User: What chemical problem does a nanobody face on this polymerase beta nucleotidyltransferase domain-containing protein from Clostridia?

Target: MGKKEEKAFNFVIDKLKNDENNISIMLVGSAKCKNLADENLSINDIDLFIIRRNQISDQIREFSSYFGVDFDINYFSIESANRYIERGEKFFVKAISNPVVVFEREEVSESIIEKCKIMYDKINKNNKKEVF

Starting nanobody: EVQLVESGGGLVQAGGSLRLSCAASGFTYNYHPMGWYRQAPGKQRVVVASILVFGSADYPDSVKGRFTISRDNAKNTVYLQMNSLKPEDTAVYYCAKGYSSNGPSAHWGQGTQVTVSS

Reply: The site mixes hydrophobic and charged side chains across a helix, strands and loops. A binder must cover the greasy parts without stranding polar groups away from water or a partner. All structures and binding effects here are computed, not measured. Numbering is sequential along each chain, not an antibody scheme.

User: The starting design is the first reference. Its CDR3 Tyr99 rests against target Asn54, Gln55 and Ile56. Does Tyr99 to Leu impair binding?

Reply: Yes, predicted binding is impaired. Leucine only grazes target Asn21, Arg52 and Asn54, apparently giving up the ring's packing without replacing it.

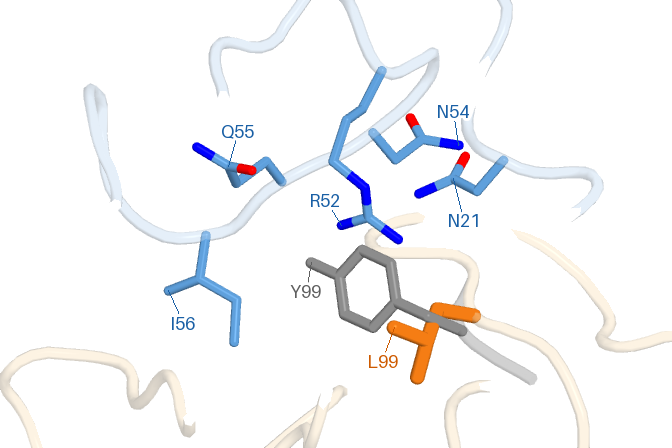
Tyr99 to Leu, old side chain gray and new orange, with target Asn54, Gln55 and Ile56 in blue. Each close-up shows one of several predicted models, with close polar atoms joined by dashes; the text goes by what most predictions agree on, which may be fewer bonds.

User: In CDR1, Asn30 makes a backbone hydrogen bond to target Lys15. Does Asn30 to Glu tend to improve or spoil binding?

Reply: It tends to improve it in the predictions, so this candidate becomes the reference. Glu30 makes little contact with Lys15; attraction between their opposite charges may explain the gain.

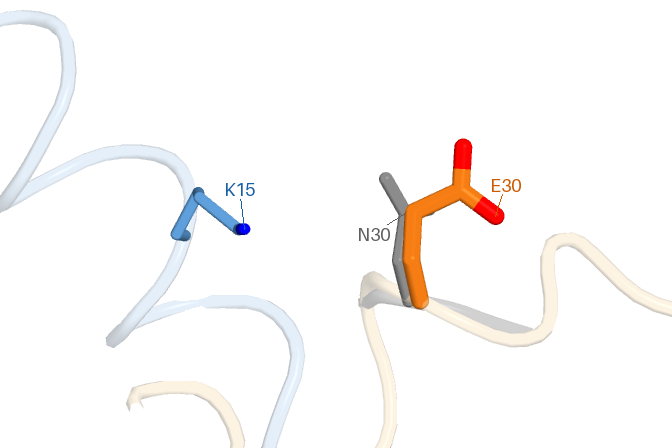
Asn30 to Glu beside target Lys15.

User: CDR2's Ser56 lies against target Glu62, hydrogen bonding through backbone and side chain. Would Ser56 to Gly beat the reference?

Reply: Probably not; it is predicted to fall short. The backbone bond survives, and binder Tyr31 gains one to target Asn18, but losing serine's hydroxyl bond and packing seems to cost more.

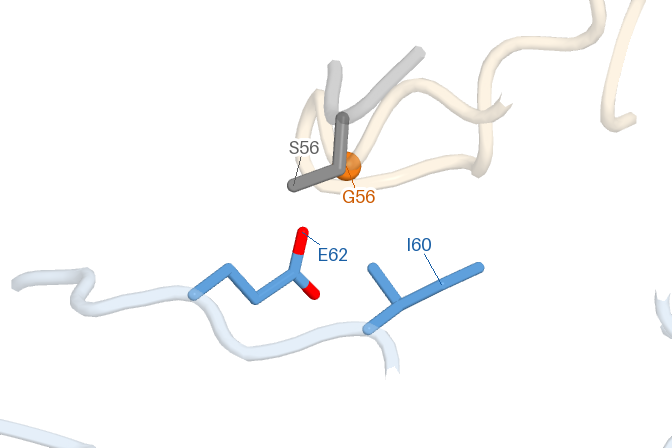
Ser56 to Gly with target Ile60 and Glu62.

User: CDR2's Phe54 nestles among target Val12, Lys15, Leu16, Glu62, Tyr66 and Ile73. Does Phe54 to Ser impair binding?

Reply: Yes, severely in the prediction, which yields no reliable bound arrangement. A small polar side chain presumably leaves this largely hydrophobic pocket unfilled.

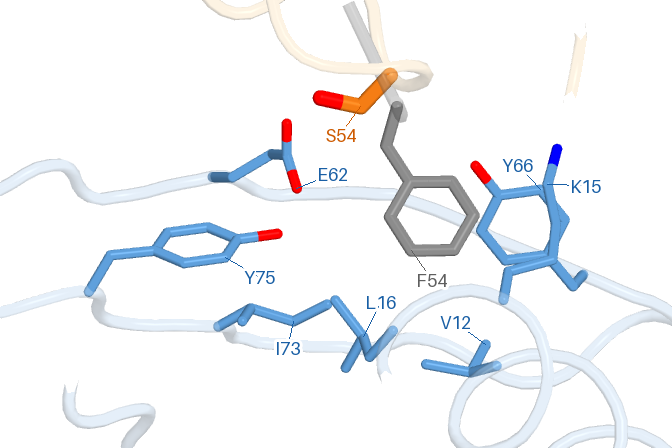
Phe54 to Ser, overlaid on the reference pose, with target Val12, Leu16 and Tyr66.

User: CDR2's Asp58 touches target Ile56, Ser57 and Ile60, hydrogen bonding to Ser57's backbone and side chain. Does Asp58 to Val help or hurt?

Reply: It hurts predicted binding greatly, leaving the binder's placement uncertain. Valine's side chain cannot accept those hydrogen bonds, a likely cause.

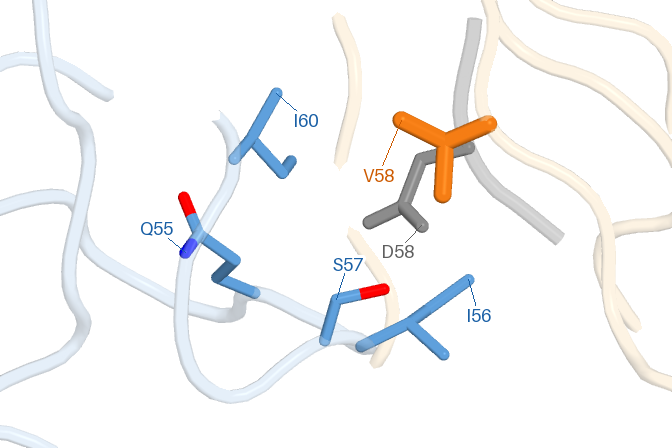
Asp58 to Val near target Ile56, Ser57 and Ile60.

User: If Asp58 to Tyr were built against that same loop, would it beat the reference?

Reply: Probably not; it is expected to fall far short, and no dependable complex emerges. Tyrosine's hydroxyl probably reaches too far to replace the short carboxylate.

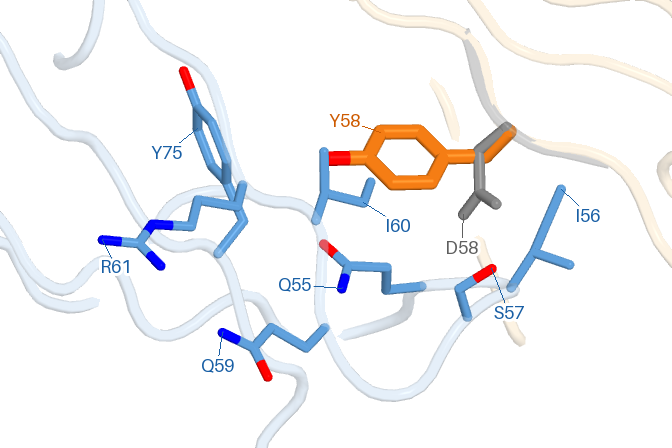
Asp58 to Tyr, overlaid on the reference pose, with target Ser57, Ile60 and Arg61.

User: Does Asp58 to Ile, beside those target isoleucines, impair binding?

Reply: Yes, modelled binding drops sharply, again without a settled placement. Hydrophobic bulk seems no substitute for bonding to target Ser57.

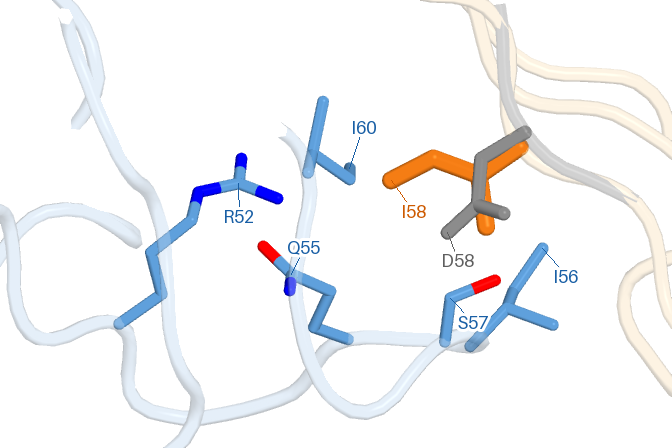
Asp58 to Ile, overlaid on the reference pose, with target Ile56, Ser57 and Ile60.

User: CDR2's Val53 just brushes target Lys15. Does Val53 to Trp improve or spoil binding?

Reply: It spoils predicted binding badly. Tryptophan presses on Lys15 while binder Phe54 loses that contact, suggesting that the large ring disturbs its neighbor.

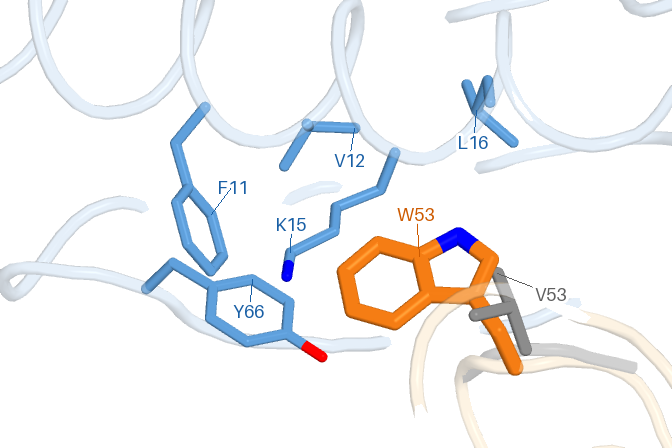
Val53 to Trp with target Phe11, Lys15 and Tyr66.

User: Back in the pocket around target Leu16 and Ile73, would Phe54 to Met beat the reference?

Reply: Probably not; its computed binding is weaker. Methionine keeps the other pocket contacts but misses Ile73, and a flexible chain probably fills the space less well than a ring.

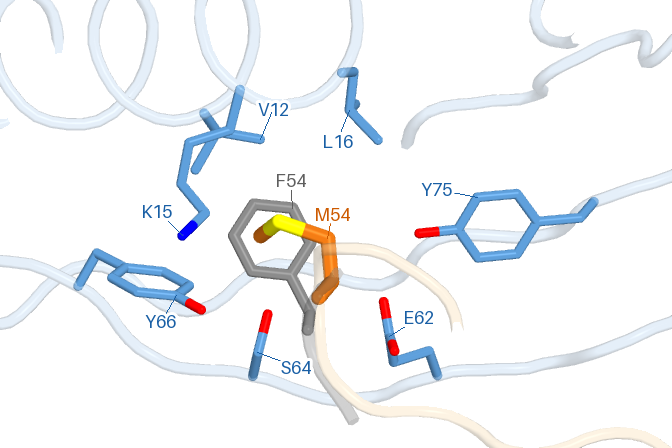
Phe54 to Met with target Val12, Leu16 and Tyr66.

User: One candidate pairs Phe54 to Tyr in that pocket with Tyr59 to Phe, where the CDR2 tyrosine skims target Ile56 and Ser57. Does the pair impair binding?

Reply: Yes, the predicted loss is large, with no trustworthy pose. Burying a hydroxyl in the pocket could be costly, but neither mutation is tested alone.

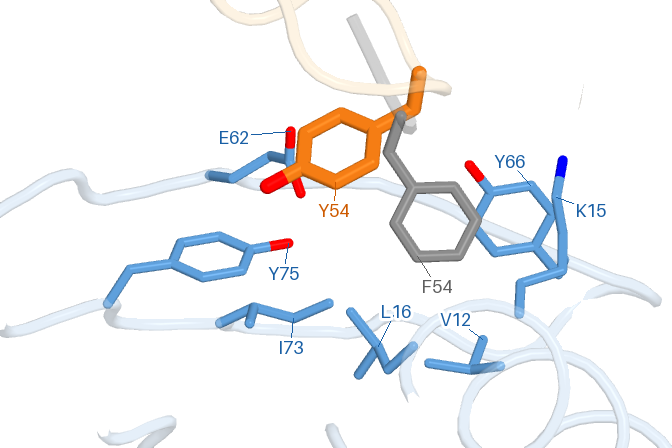
Phe54 to Tyr, overlaid on the reference pose, with target Leu16, Tyr66 and Ile73.

User: Binder Phe54 also touches the acidic target Glu62. Does Phe54 to Lys tend to help or harm binding?

Reply: It is predicted to do great harm, and the complex is left undefined. Burying a charge among hydrophobic residues likely outweighs any attraction to Glu62.

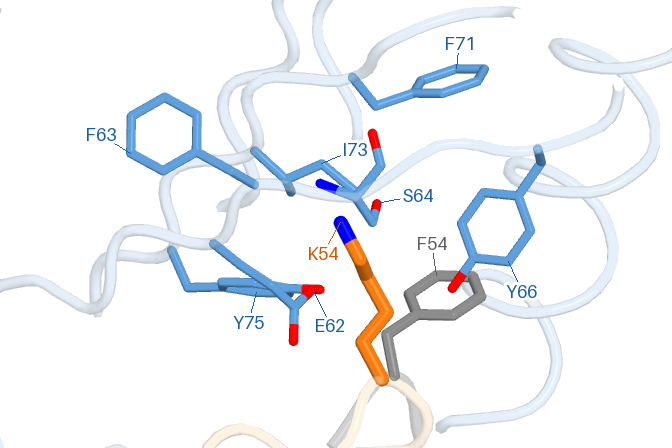
Phe54 to Lys, overlaid on the reference pose, with target Glu62, Tyr66 and Ile73.

User: Binder Glu30 grazes target Lys15, and binder Tyr99 leans on target Asn54 and Ile56. Would Glu30 to Arg with Tyr99 to Phe beat the reference?

Reply: Probably not; it falls far short in the prediction, with no reliable placement. Arginine may repel Lys15, though the lost tyrosine hydroxyl could also matter.

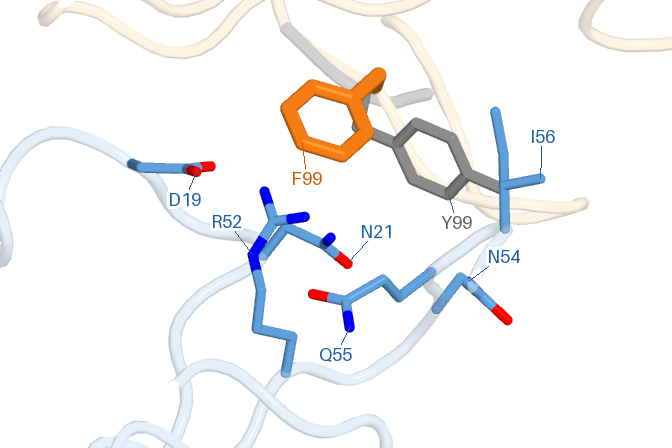
Tyr99 to Phe, overlaid on the reference pose, with target Asn54 and Ile56.

User: CDR2's Gly55 makes only glancing contact with target Glu62. Does Gly55 to Arg impair binding?

Reply: Yes, predicted binding suffers greatly. Arginine hardly engages Glu62, and binder Ser56 loses its backbone bond and packing there. The turn may need a backbone shape that glycine adopts easily.

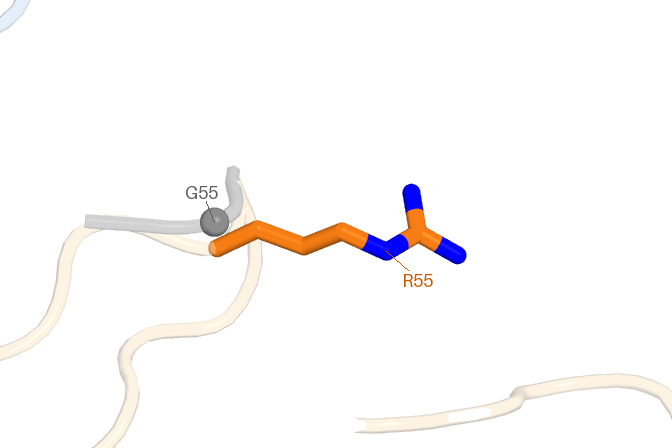
Gly55 to Arg, with no target residue near enough to draw.

User: CDR2's Ser50 scarcely reaches target Ile56, while binder Tyr99 covers it and target Asn54. Do Ser50 to Pro and Tyr99 to Glu together improve or spoil binding?

Reply: They improve predicted binding, and both join Glu30 in the reference. Pro50 sits against target Ile56, and Glu99 meets target Asn21. Proline may take over packing that tyrosine gives up, but the credit cannot be divided.

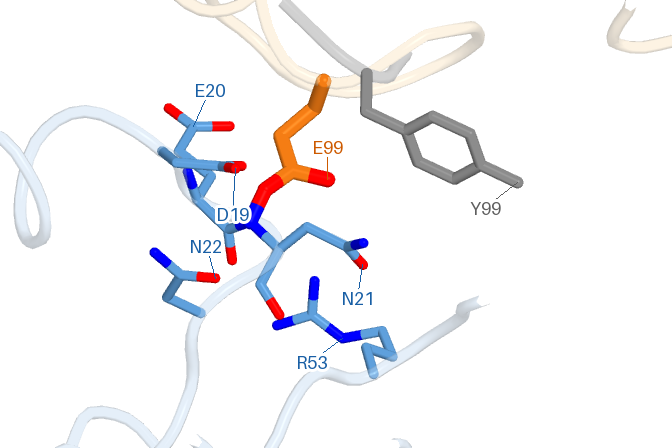
Tyr99 to Glu, with the old binder overlaid on the new pose, near target Asp19, Glu20 and Asn21.

User: In CDR1, Tyr31 rests on target Lys15 and Pro33 on target Asp19. Would Tyr31 to Arg with Pro33 to Met beat this reference?

Reply: Probably not; it is predicted to trail far behind. Arg31 shifts to target Asn18, and Met33 only brushes target Asp19 and Arg52. Lost aromatic packing, lost loop rigidity or both may be responsible.

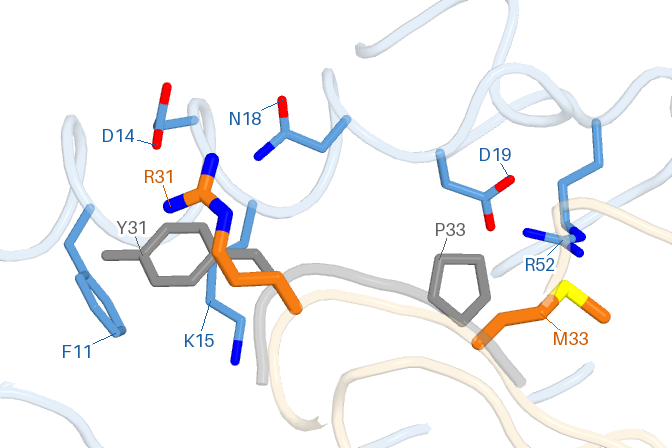
Tyr31 to Arg and Pro33 to Met with target Lys15, Asn18, Asp19 and Arg52.

User: Does Tyr31 to Trp alone, at that contact with target Lys15, impair binding?

Reply: No, it improves modelled binding and becomes the reference. Trp31 spans target Phe11, Asp14 and Lys15, so broader coverage of the helix probably helps. Binder Glu99 also gains a salt bridge with target Arg52.

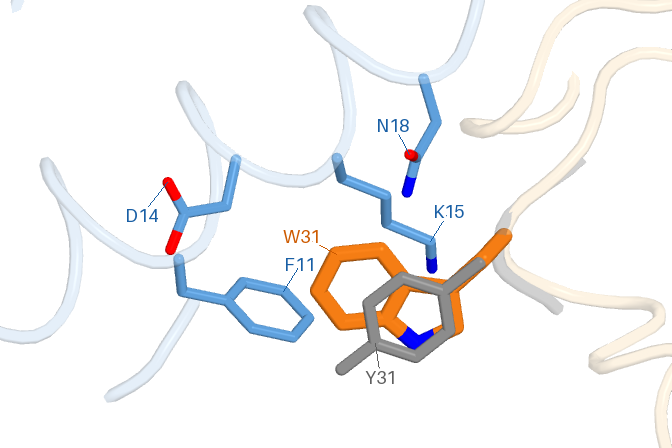
Tyr31 to Trp with target Phe11, Asp14 and Lys15.

User: Binder Tyr59 now just skims target Ile56. Does Tyr59 to Gly improve or spoil binding?

Reply: It spoils predicted binding severely, with no dependable pose. So faint a contact doesn't explain this; tyrosine may support the nanobody's own fold.

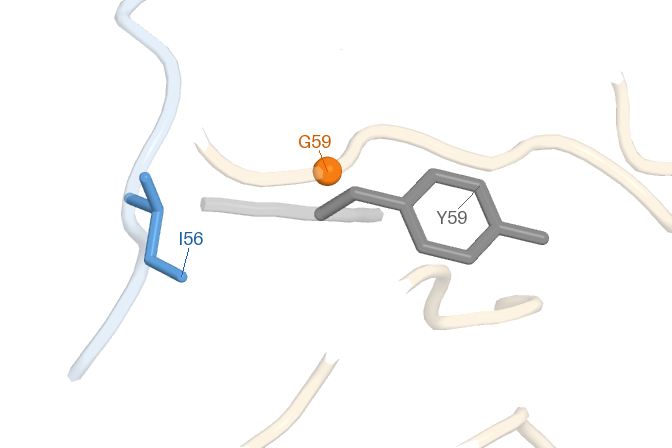
Tyr59 to Gly near target Ile56.

User: Which candidate ranks highest overall?

Reply: The one carrying Asn30 to Glu, Tyr31 to Trp, Ser50 to Pro and Tyr99 to Glu. Its predicted binding is far better than the starting design's, and its interface is modelled with confidence.

Final nanobody: EVQLVESGGGLVQAGGSLRLSCAASGFTYEWHPMGWYRQAPGKQRVVVAPILVFGSADYPDSVKGRFTISRDNAKNTVYLQMNSLKPEDTAVYYCAKGESSNGPSAHWGQGTQVTVSS

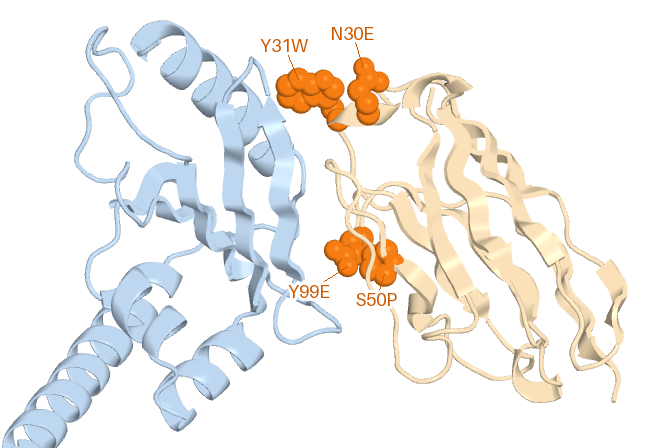
The final complex, target pale blue and binder pale orange, with side chains that differ from the start as orange spheres.

User: What does this target want from a binder?

Reply: The predictions favor a CDR2 with Phe54 in the hydrophobic pocket, Gly55 at the turn, Ser56 bonding to target Glu62, and Asp58 bonding to the target loop at Ile56 and Ser57. In CDR1, they favor a broad aromatic at 31 and an acid at 30, near target Lys15. Binder Pro50 and Glu99 are favored as a pair, the first against target Ile56 and the second bonding to target Asn21 and Arg52.

On the binder, they argue against small polar or charged residues at 54, hydrophobic or aromatic replacements at 58, bulky side chains at 53 or 55, leucine at 99, and glycine at 56 or 59. Even residues with little direct contact may hold the interface in shape.